# Substitutions in a minibinder against a Spirochaetales DUF1893 protein

The starting design was a 72-residue, three-helix minibinder, set against a loop-rich surface of the DUF1893 domain-containing protein from a Spirochaetales bacterium. All structures and binding effects described here were inferred by computation, and none was observed experimentally.

Target sequence: MTPPHWFKGHTLEQPFSLALYDWDGNLLFSHTGRWLYPLLAAQNFIETNALDGEKLLLHDRIAGRAAAALTILMGLRVVKVDLMSSLATKLYTKHGVDFSYNTLVERIDCQTESLLSDQMSLEEIARFIEERVAHNLENSHPQ

Starting binder sequence: NELADLSPAELRRRAENMLYSGGGFGGPDKTFAQERAYLQKQIARAKSPFKRRYWEVALEVLDEMERNEAAQ

Folding the sequences together gives this model.
Amino acid sequence: MTPPHWFKGHTLEQPFSLALYDWDGNLLFSHTGRWLYPLLAAQNFIETNALDGEKLLLHDRIAGRAAAALTILMGLRVVKVDLMSSLATKLYTKHGVDFSYNTLVERIDCQTESLLSDQMSLEEIARFIEERVAHNLENSHPQ
Amino acid sequence: NELADLSPAELRRRAENMLYSGGGFGGPDKTFAQERAYLQKQIARAKSPFKRRYWEVALEVLDEMERNEAAQ
């Protein structure tokens, strides 16, 4: 599916770290958070509103292997990323996602990227992230 | 990339990428207070003015991120 022309040059609005658009360029969802929490919130938004991820466009600030796996499972097929890892491009290529990026690195320098391997399925990666989120919640205290 | 060779805009972008990817301590479980404490420790321990400047810029970015979340 070829992305619309306006998306190829799109710049993510400050202070967003993630945004979802329809094909006409209407902003449907935005988030300013860190790590994978913006993408998990986008997943909840898509599910709660019964949206078809294949009809949406994602602009993400940073995508490693975990972000790519979750994005694919959410049904998203057209993606732009400001900072992309080669590990993420491998998954996007394998699953037929149309992607572009501003900057490519070998891997995202974060713990999550280090803990995942090429042998994990998309579903295994998602389960790992769910467990990590649950662990974070169990150890959280109100600010 | 040597920190000494980065423009102010490049240095800030690098700090943003570090913070948005999960921060220097690793994992997404750090509160803003915990991340701030980590950055303050890095500033205090920096042996290079270029590394100290990087951590100072990261602290500025963290404060902006916190303000942005409070405004949501």

The binder's first helix supplied the center of the interface. Its Y20 lay against target S17, R34 and R61 and shared a main-chain hydrogen bond with target W35. On the same helix, E16 formed a salt bridge with target R61, N17 met target L83, and S21 met target I62. In the following loop, P28 and D29 rested on target W35 and N136, respectively. Binder K30, E35 and M65 converged on target R34, while the C-terminal end reached target P15 and T32.

## 1. R13→Y/E16→D

In helix 1, R13 had no steady partner, whereas E16 paired with target R61. The mutant was disfavored by the calculation. It could not be placed reliably on the target, so its contacts were unknown. The shorter aspartate may have struggled to reach R61, although the tyrosine could also have been responsible.

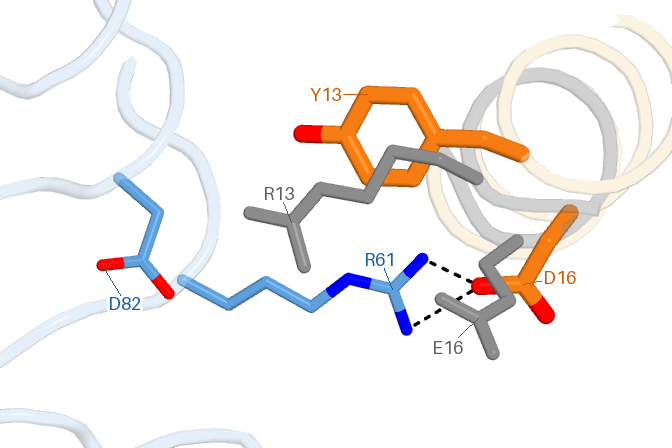
R13→Y/E16→D near target R61 and D82, with old side chains in gray, new ones in orange and target residues in blue. Throughout, dashed lines are the polar contacts of just the one model drawn; the text counts only contacts that most of the models share.

## 2. N68→S/Q72→F

Near the binder's C terminus, N68 leaned on target P15, and Q72 lay against target T32 and hydrogen-bonded to it. These substitutions were predicted to weaken binding. Serine only grazed P15, and phenylalanine found no lasting contact, suggesting that a shorter side chain and a lost amide had loosened this end.

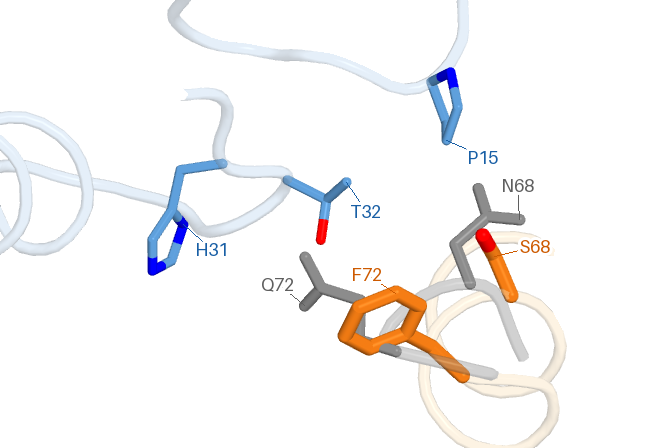
N68→S/Q72→F beside target P15, H31 and T32.

## 3. L19→M

L19, in helix 1, made only glancing contact with target R34. Methionine was predicted to strengthen binding, and this mutant became the parent sequence. M19 touched R34 just as lightly, and binder Q72 lost its packing against target T32, so the contacts did not explain the gain.

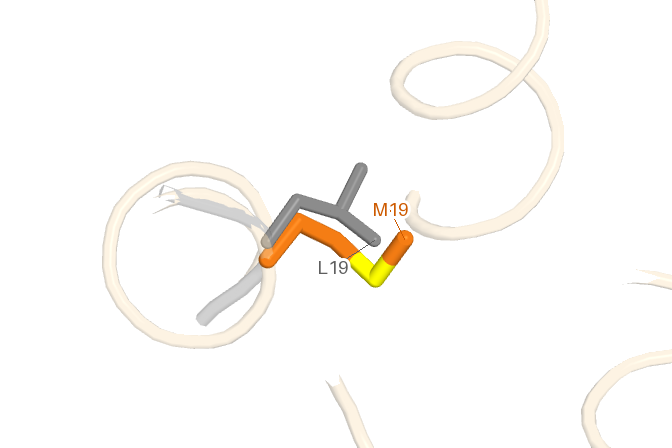
L19→M, with no target residue near enough to be drawn.

## 4. F32→L/Q72→I

F32 in helix 2 had no consistent target contact, while Q72 still hydrogen-bonded to target T32. The calculation disfavored the pair. L32 brushed target R34, I72 rested on T32 without the hydrogen bond, and binder Y20 lost its packing against R34. Either loss could have outweighed the new nonpolar contact.

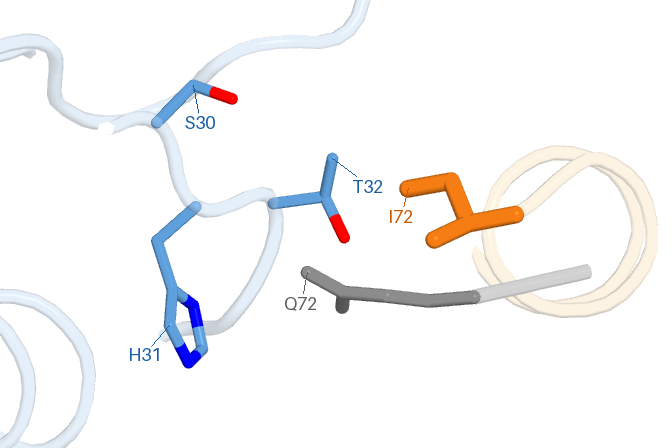
Q72→I alongside target S30, H31 and T32.

## 5. M19→E/Y20→Q

These neighbors in helix 1 had unequal roles: M19 skimmed target R34, while Y20 engaged target S17, R34, W35 and R61. The substitutions were predicted to weaken binding greatly, and no dependable bound arrangement emerged. Loss of the ring was a plausible cause, since glutamine offers much less flat surface to arginine side chains, but the glutamate's effect could not be separated.

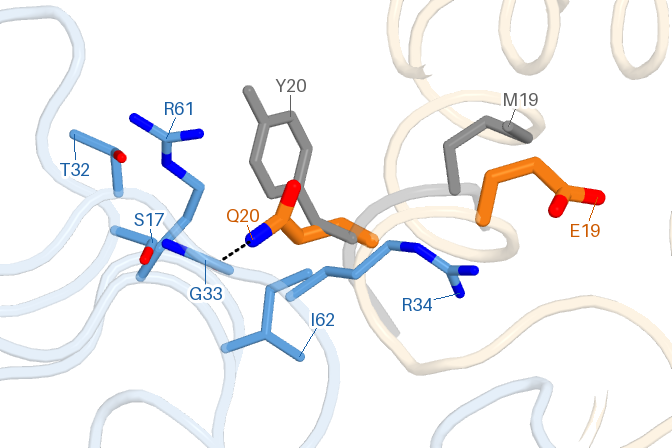
M19→E/Y20→Q among target S17, R34, R61 and I62.

## 6. M18→K/M65→I

M18 in helix 1 had no regular partner, and M65 in helix 3 lay against target R34. This mutant was favored by the calculation, and both substitutions were carried forward. K18 formed a salt bridge with target D109, and I65 preserved the contact with R34. A backbone hydrogen bond to R34 appeared at binder M19 as the one from binder K30 disappeared. The new charge pair seemed the likeliest benefit, though it was not tested alone.

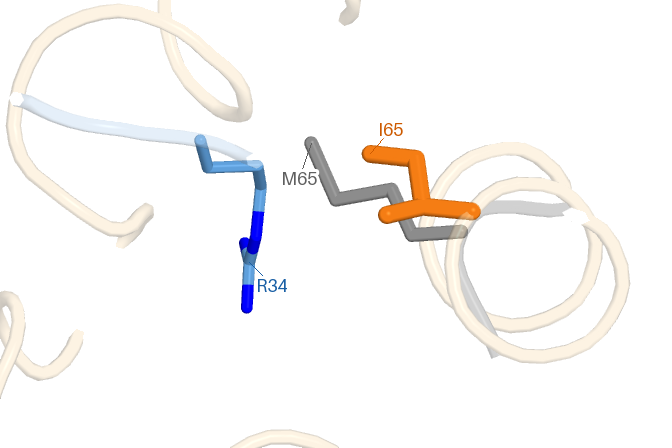
M65→I next to target R34.

## 7. G22→Y/P28→G

In the loop after helix 1, G22 lightly touched target W35 and C110, and P28 sat against target W35 and N136. The double substitution was predicted to weaken binding. Y22 reached W35, but G28 held no steady contact, and target R34 lost its hydrogen bond from binder M19 and its salt bridge with binder E35. Removing a rigid proline and relocating a flexible glycine may have changed the loop's preferred shape.

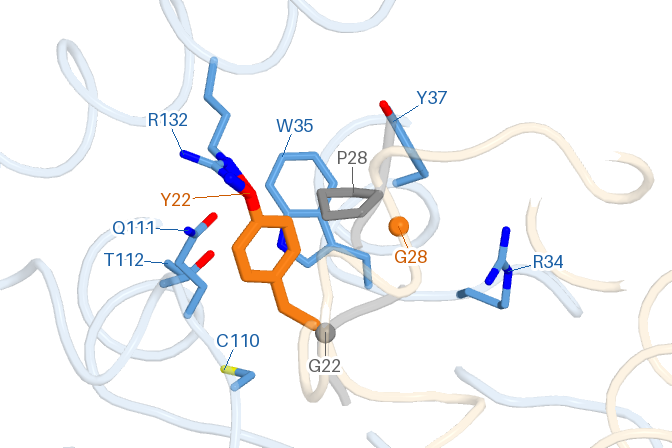
G22→Y/P28→G with target R34, W35, Y37 and C110.

## 8. E16→Q/Y20→Q

In the parent sequence, E16 now only grazed target R61, while Y20 retained its contacts with target S17, R34, W35 and R61. The calculation strongly disfavored the mutant and gave it no trustworthy placement. Glutamine at position 20 had now accompanied a large loss with two different partners, which pointed toward the missing ring.

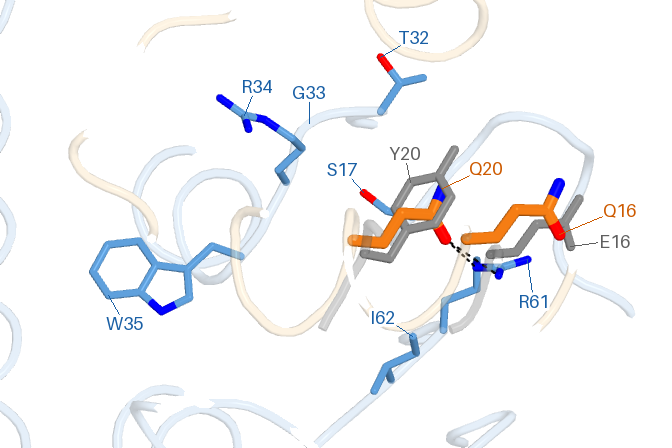
E16→Q/Y20→Q near target S17, R34, W35 and R61.

## 9. M19→L/F32→Y

Binder M19 hydrogen-bonded through its backbone to target R34, which F32 just reached from helix 2. Restoring leucine and adding the tyrosine hydroxyl was predicted to strengthen binding, giving a new parent sequence. L19 kept the hydrogen bond, and both new side chains settled against R34. Binder Y20 gained contact with target G33 and binder Q72 with target H31, although the binder loop lost packing from P28 to target W35 and from D29 to target N136.

Closer enclosure of the arginine may have helped. Because leucine had earlier fared worse than methionine, the benefit probably came from Y32 or the combination.

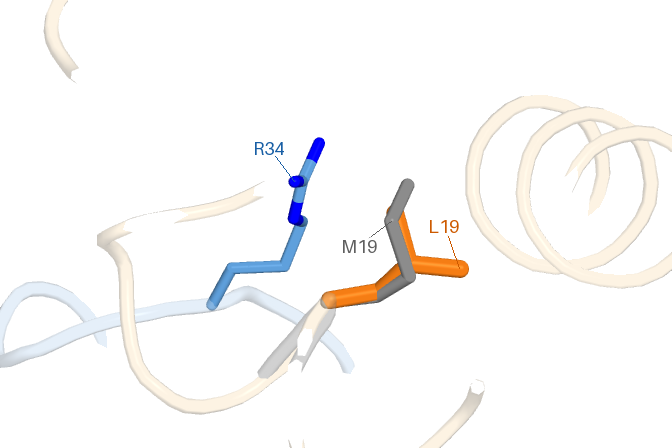
M19→L beside target R34.

## 10. Y20→F/G24→A

Binder Y20 lay against target S17, G33, R34 and R61, and loop residue G24 skimmed target R34. Predicted binding was essentially unchanged, and the parent sequence stayed. F20 kept those contacts and the main-chain bond to target W35, suggesting that the hydroxyl was dispensable. A24 remained marginal. Binder G23 gained a backbone hydrogen bond to R34, while binder K18 and S21 lost polar links to target D109.

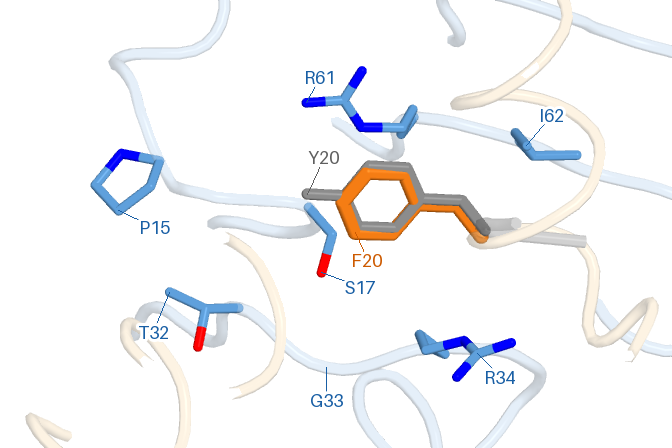
Y20→F among target S17, G33, R34 and R61.

## 11. K18→F/D29→G

Binder K18 held the salt bridge to target D109, and loop residue D29 scarcely met target N136. The mutant was disfavored by the calculation. F18 lay against D109, G29 brushed target Y37, N136 and S140, and the binder shifted. Its N17 and S21 gained contacts around target R61 and I62, but its Y32 and N68 lost their packing against target R34 and P15. A neutral ring was probably a poor replacement for lysine beside a carboxylate, though the added glycine may also have mattered.

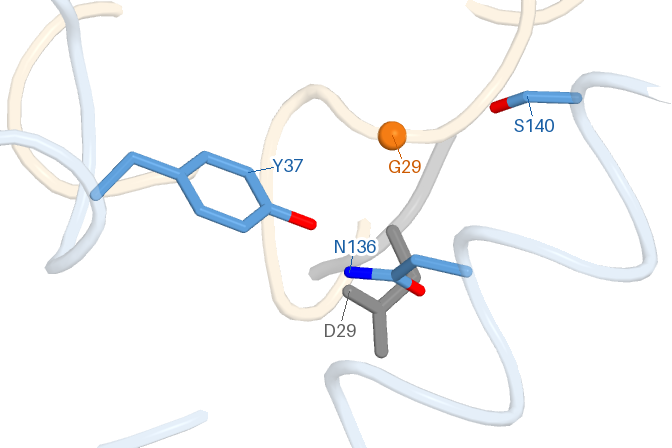
D29→G near target Y37, N136 and S140, with the old binder laid onto the new pose.

## 12. Y20→L/G22→K

Binder Y20 spanned target S17, G33, R34 and R61, while G22 was in faint contact with target W35. These substitutions were predicted to weaken binding sharply. L20 kept R34, R61 and the main-chain bond to W35 but lost S17 and G33. K22 lay along R34 and W35. Leucine may have filled the site incompletely, and lysine may have added repulsion beside the arginine.

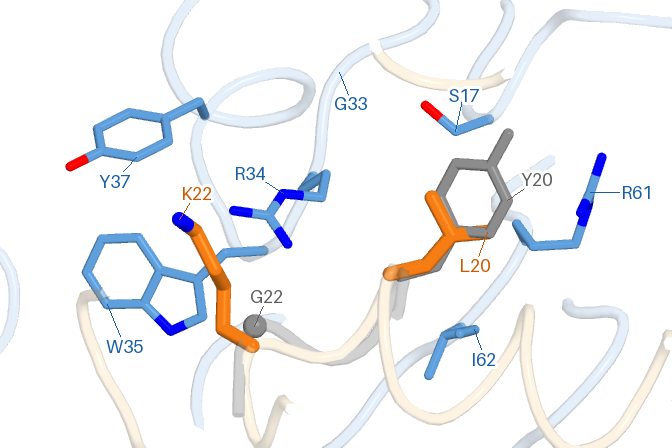
Y20→L/G22→K with target S17, G33, R34, W35 and R61.

## 13. G22→S/Q72→M

Binder G22 grazed target W35. Q72, at the binder's tip, rested on target H31 and hydrogen-bonded to the target's T32 side chain and S30 and T32 backbone. The calculation heavily disfavored this mutant. S22 met target C110, while M72 touched T32 without any of those bonds. The binder shifted, losing links from its S21 to target D109 and its E69 to target G33. Both the missing amide and the loss of glycine's backbone freedom were plausible causes.

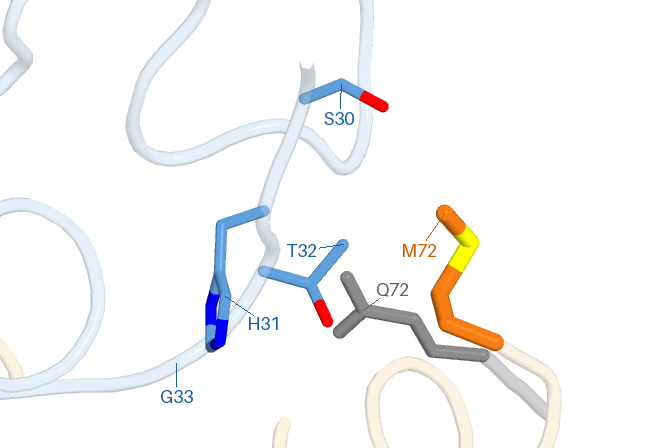
Q72→M alongside target S30, H31, T32 and G33.

## 14. G24→A/Q34→R

Loop residue G24 lightly touched target R34, and the binder's own Q34, in helix 2, had no stable target contact. The pair was favored by the calculation and entered the parent sequence. Neither new residue contacted the target steadily, but the binder moved. Its K18 gained a hydrogen bond to the target's D109 backbone, its S21 met target I62, and its P28 backbone bonded to target Y37. Binder S21, E35 and E69 lost links to target D109, R34 and G33, respectively. The benefit was presumably indirect and could not be assigned to either substitution.

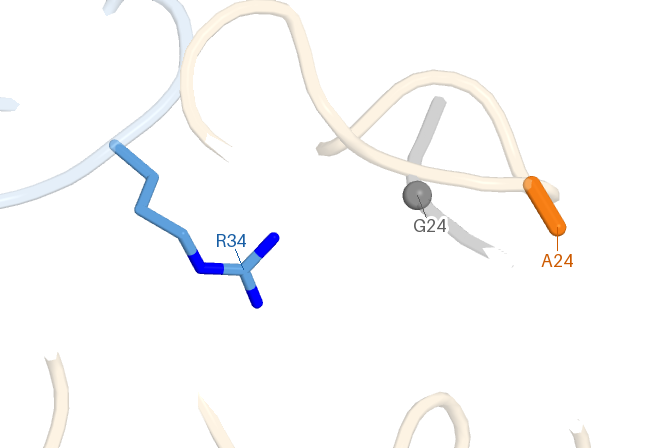
G24→A near target R34.

## 15. Y20→R/G23→P

Binder Y20 now reached target I62 as well as its earlier partners, and loop residue G23 brushed target R34. The mutant was predicted to weaken binding severely, and its position on the target was uncertain. An arginine between target R34 and R61 would probably have been repelled, and proline may have strained the loop.

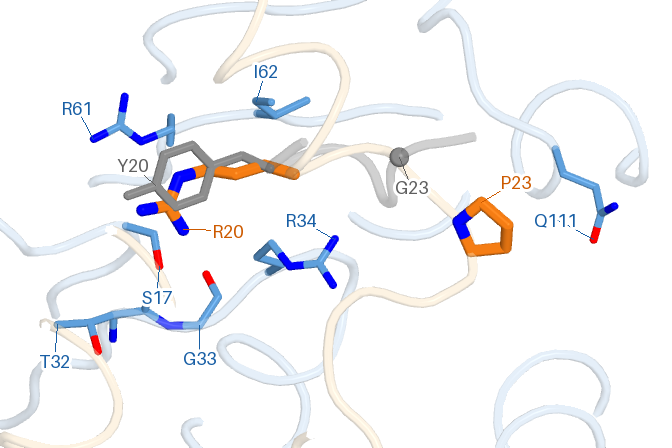
Y20→R/G23→P near target S17, R34, R61 and I62, with the mutant laid onto the earlier design's pose.

## 16. Y20→F/G27→I

Binder Y20 occupied the same site, while loop residue G27 skimmed target W35 and Y37. The calculation showed no clear preference, so neither substitution was kept. F20 retained every partner except target I62, and I27 nestled against target W35, Y37 and N136. Binder K18, however, lost both interactions with target D109, perhaps cancelling the added loop packing.

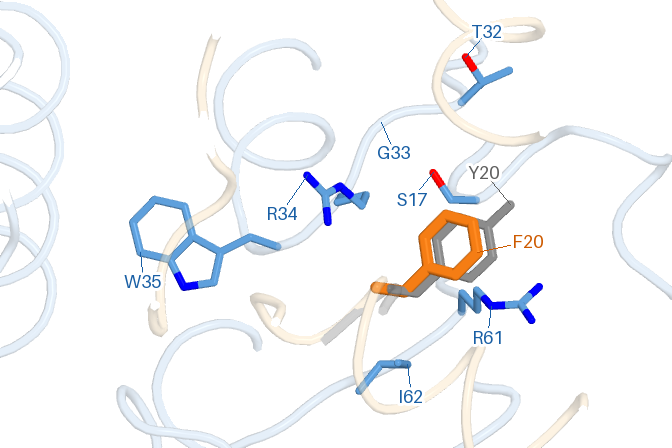
Y20→F with target S17, R34, W35, R61 and I62.

## The resulting design and the target's preferences

The best design was mutant 14, which differed from the start by M18→K/G24→A/F32→Y/Q34→R/M65→I. The calculation favored it by a wide margin over the starting design, and its interface was predicted with confidence.

Final binder sequence: NELADLSPAELRRRAENKLYSGGAFGGPDKTYARERAYLQKQIARAKSPFKRRYWEVALEVLDEIERNEAAQ

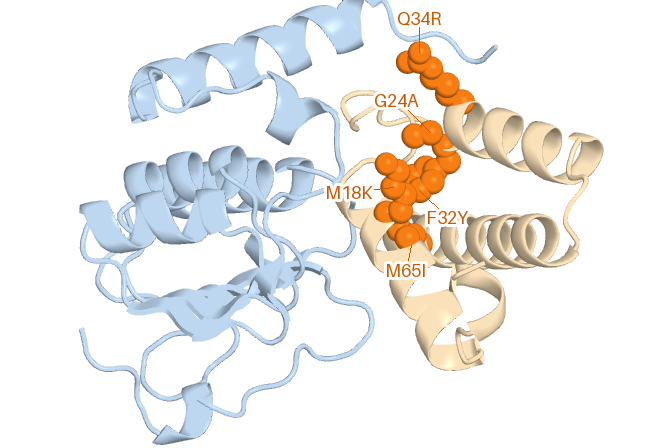
The whole final complex, with the target in pale blue, the binder in pale orange and side chains that differ from the start as orange spheres.

Above all, the predictions favored an aromatic ring at binder position 20, set against target S17, G33, R34 and R61, with its backbone bonded to target W35. Tyrosine and phenylalanine both appeared to serve. Around target R34, the favored designs carried leucine or methionine at binder position 19, an aromatic residue at 32 and a nonpolar one at 65. Polar partners framed this center: binder E16 for target R61, binder K18 for target D109, and binder Q72 for target T32.

Most substitutions came in pairs, so individual preferences remained inferences. With that caveat, the predictions favored keeping G22, G23 and P28 in the binder loop, while positions 24 and 27 tolerated larger residues. They argued against a hydrophobic replacement for Q72, a neutral ring in place of K18 and, most strongly, glutamine, leucine or arginine at position 20.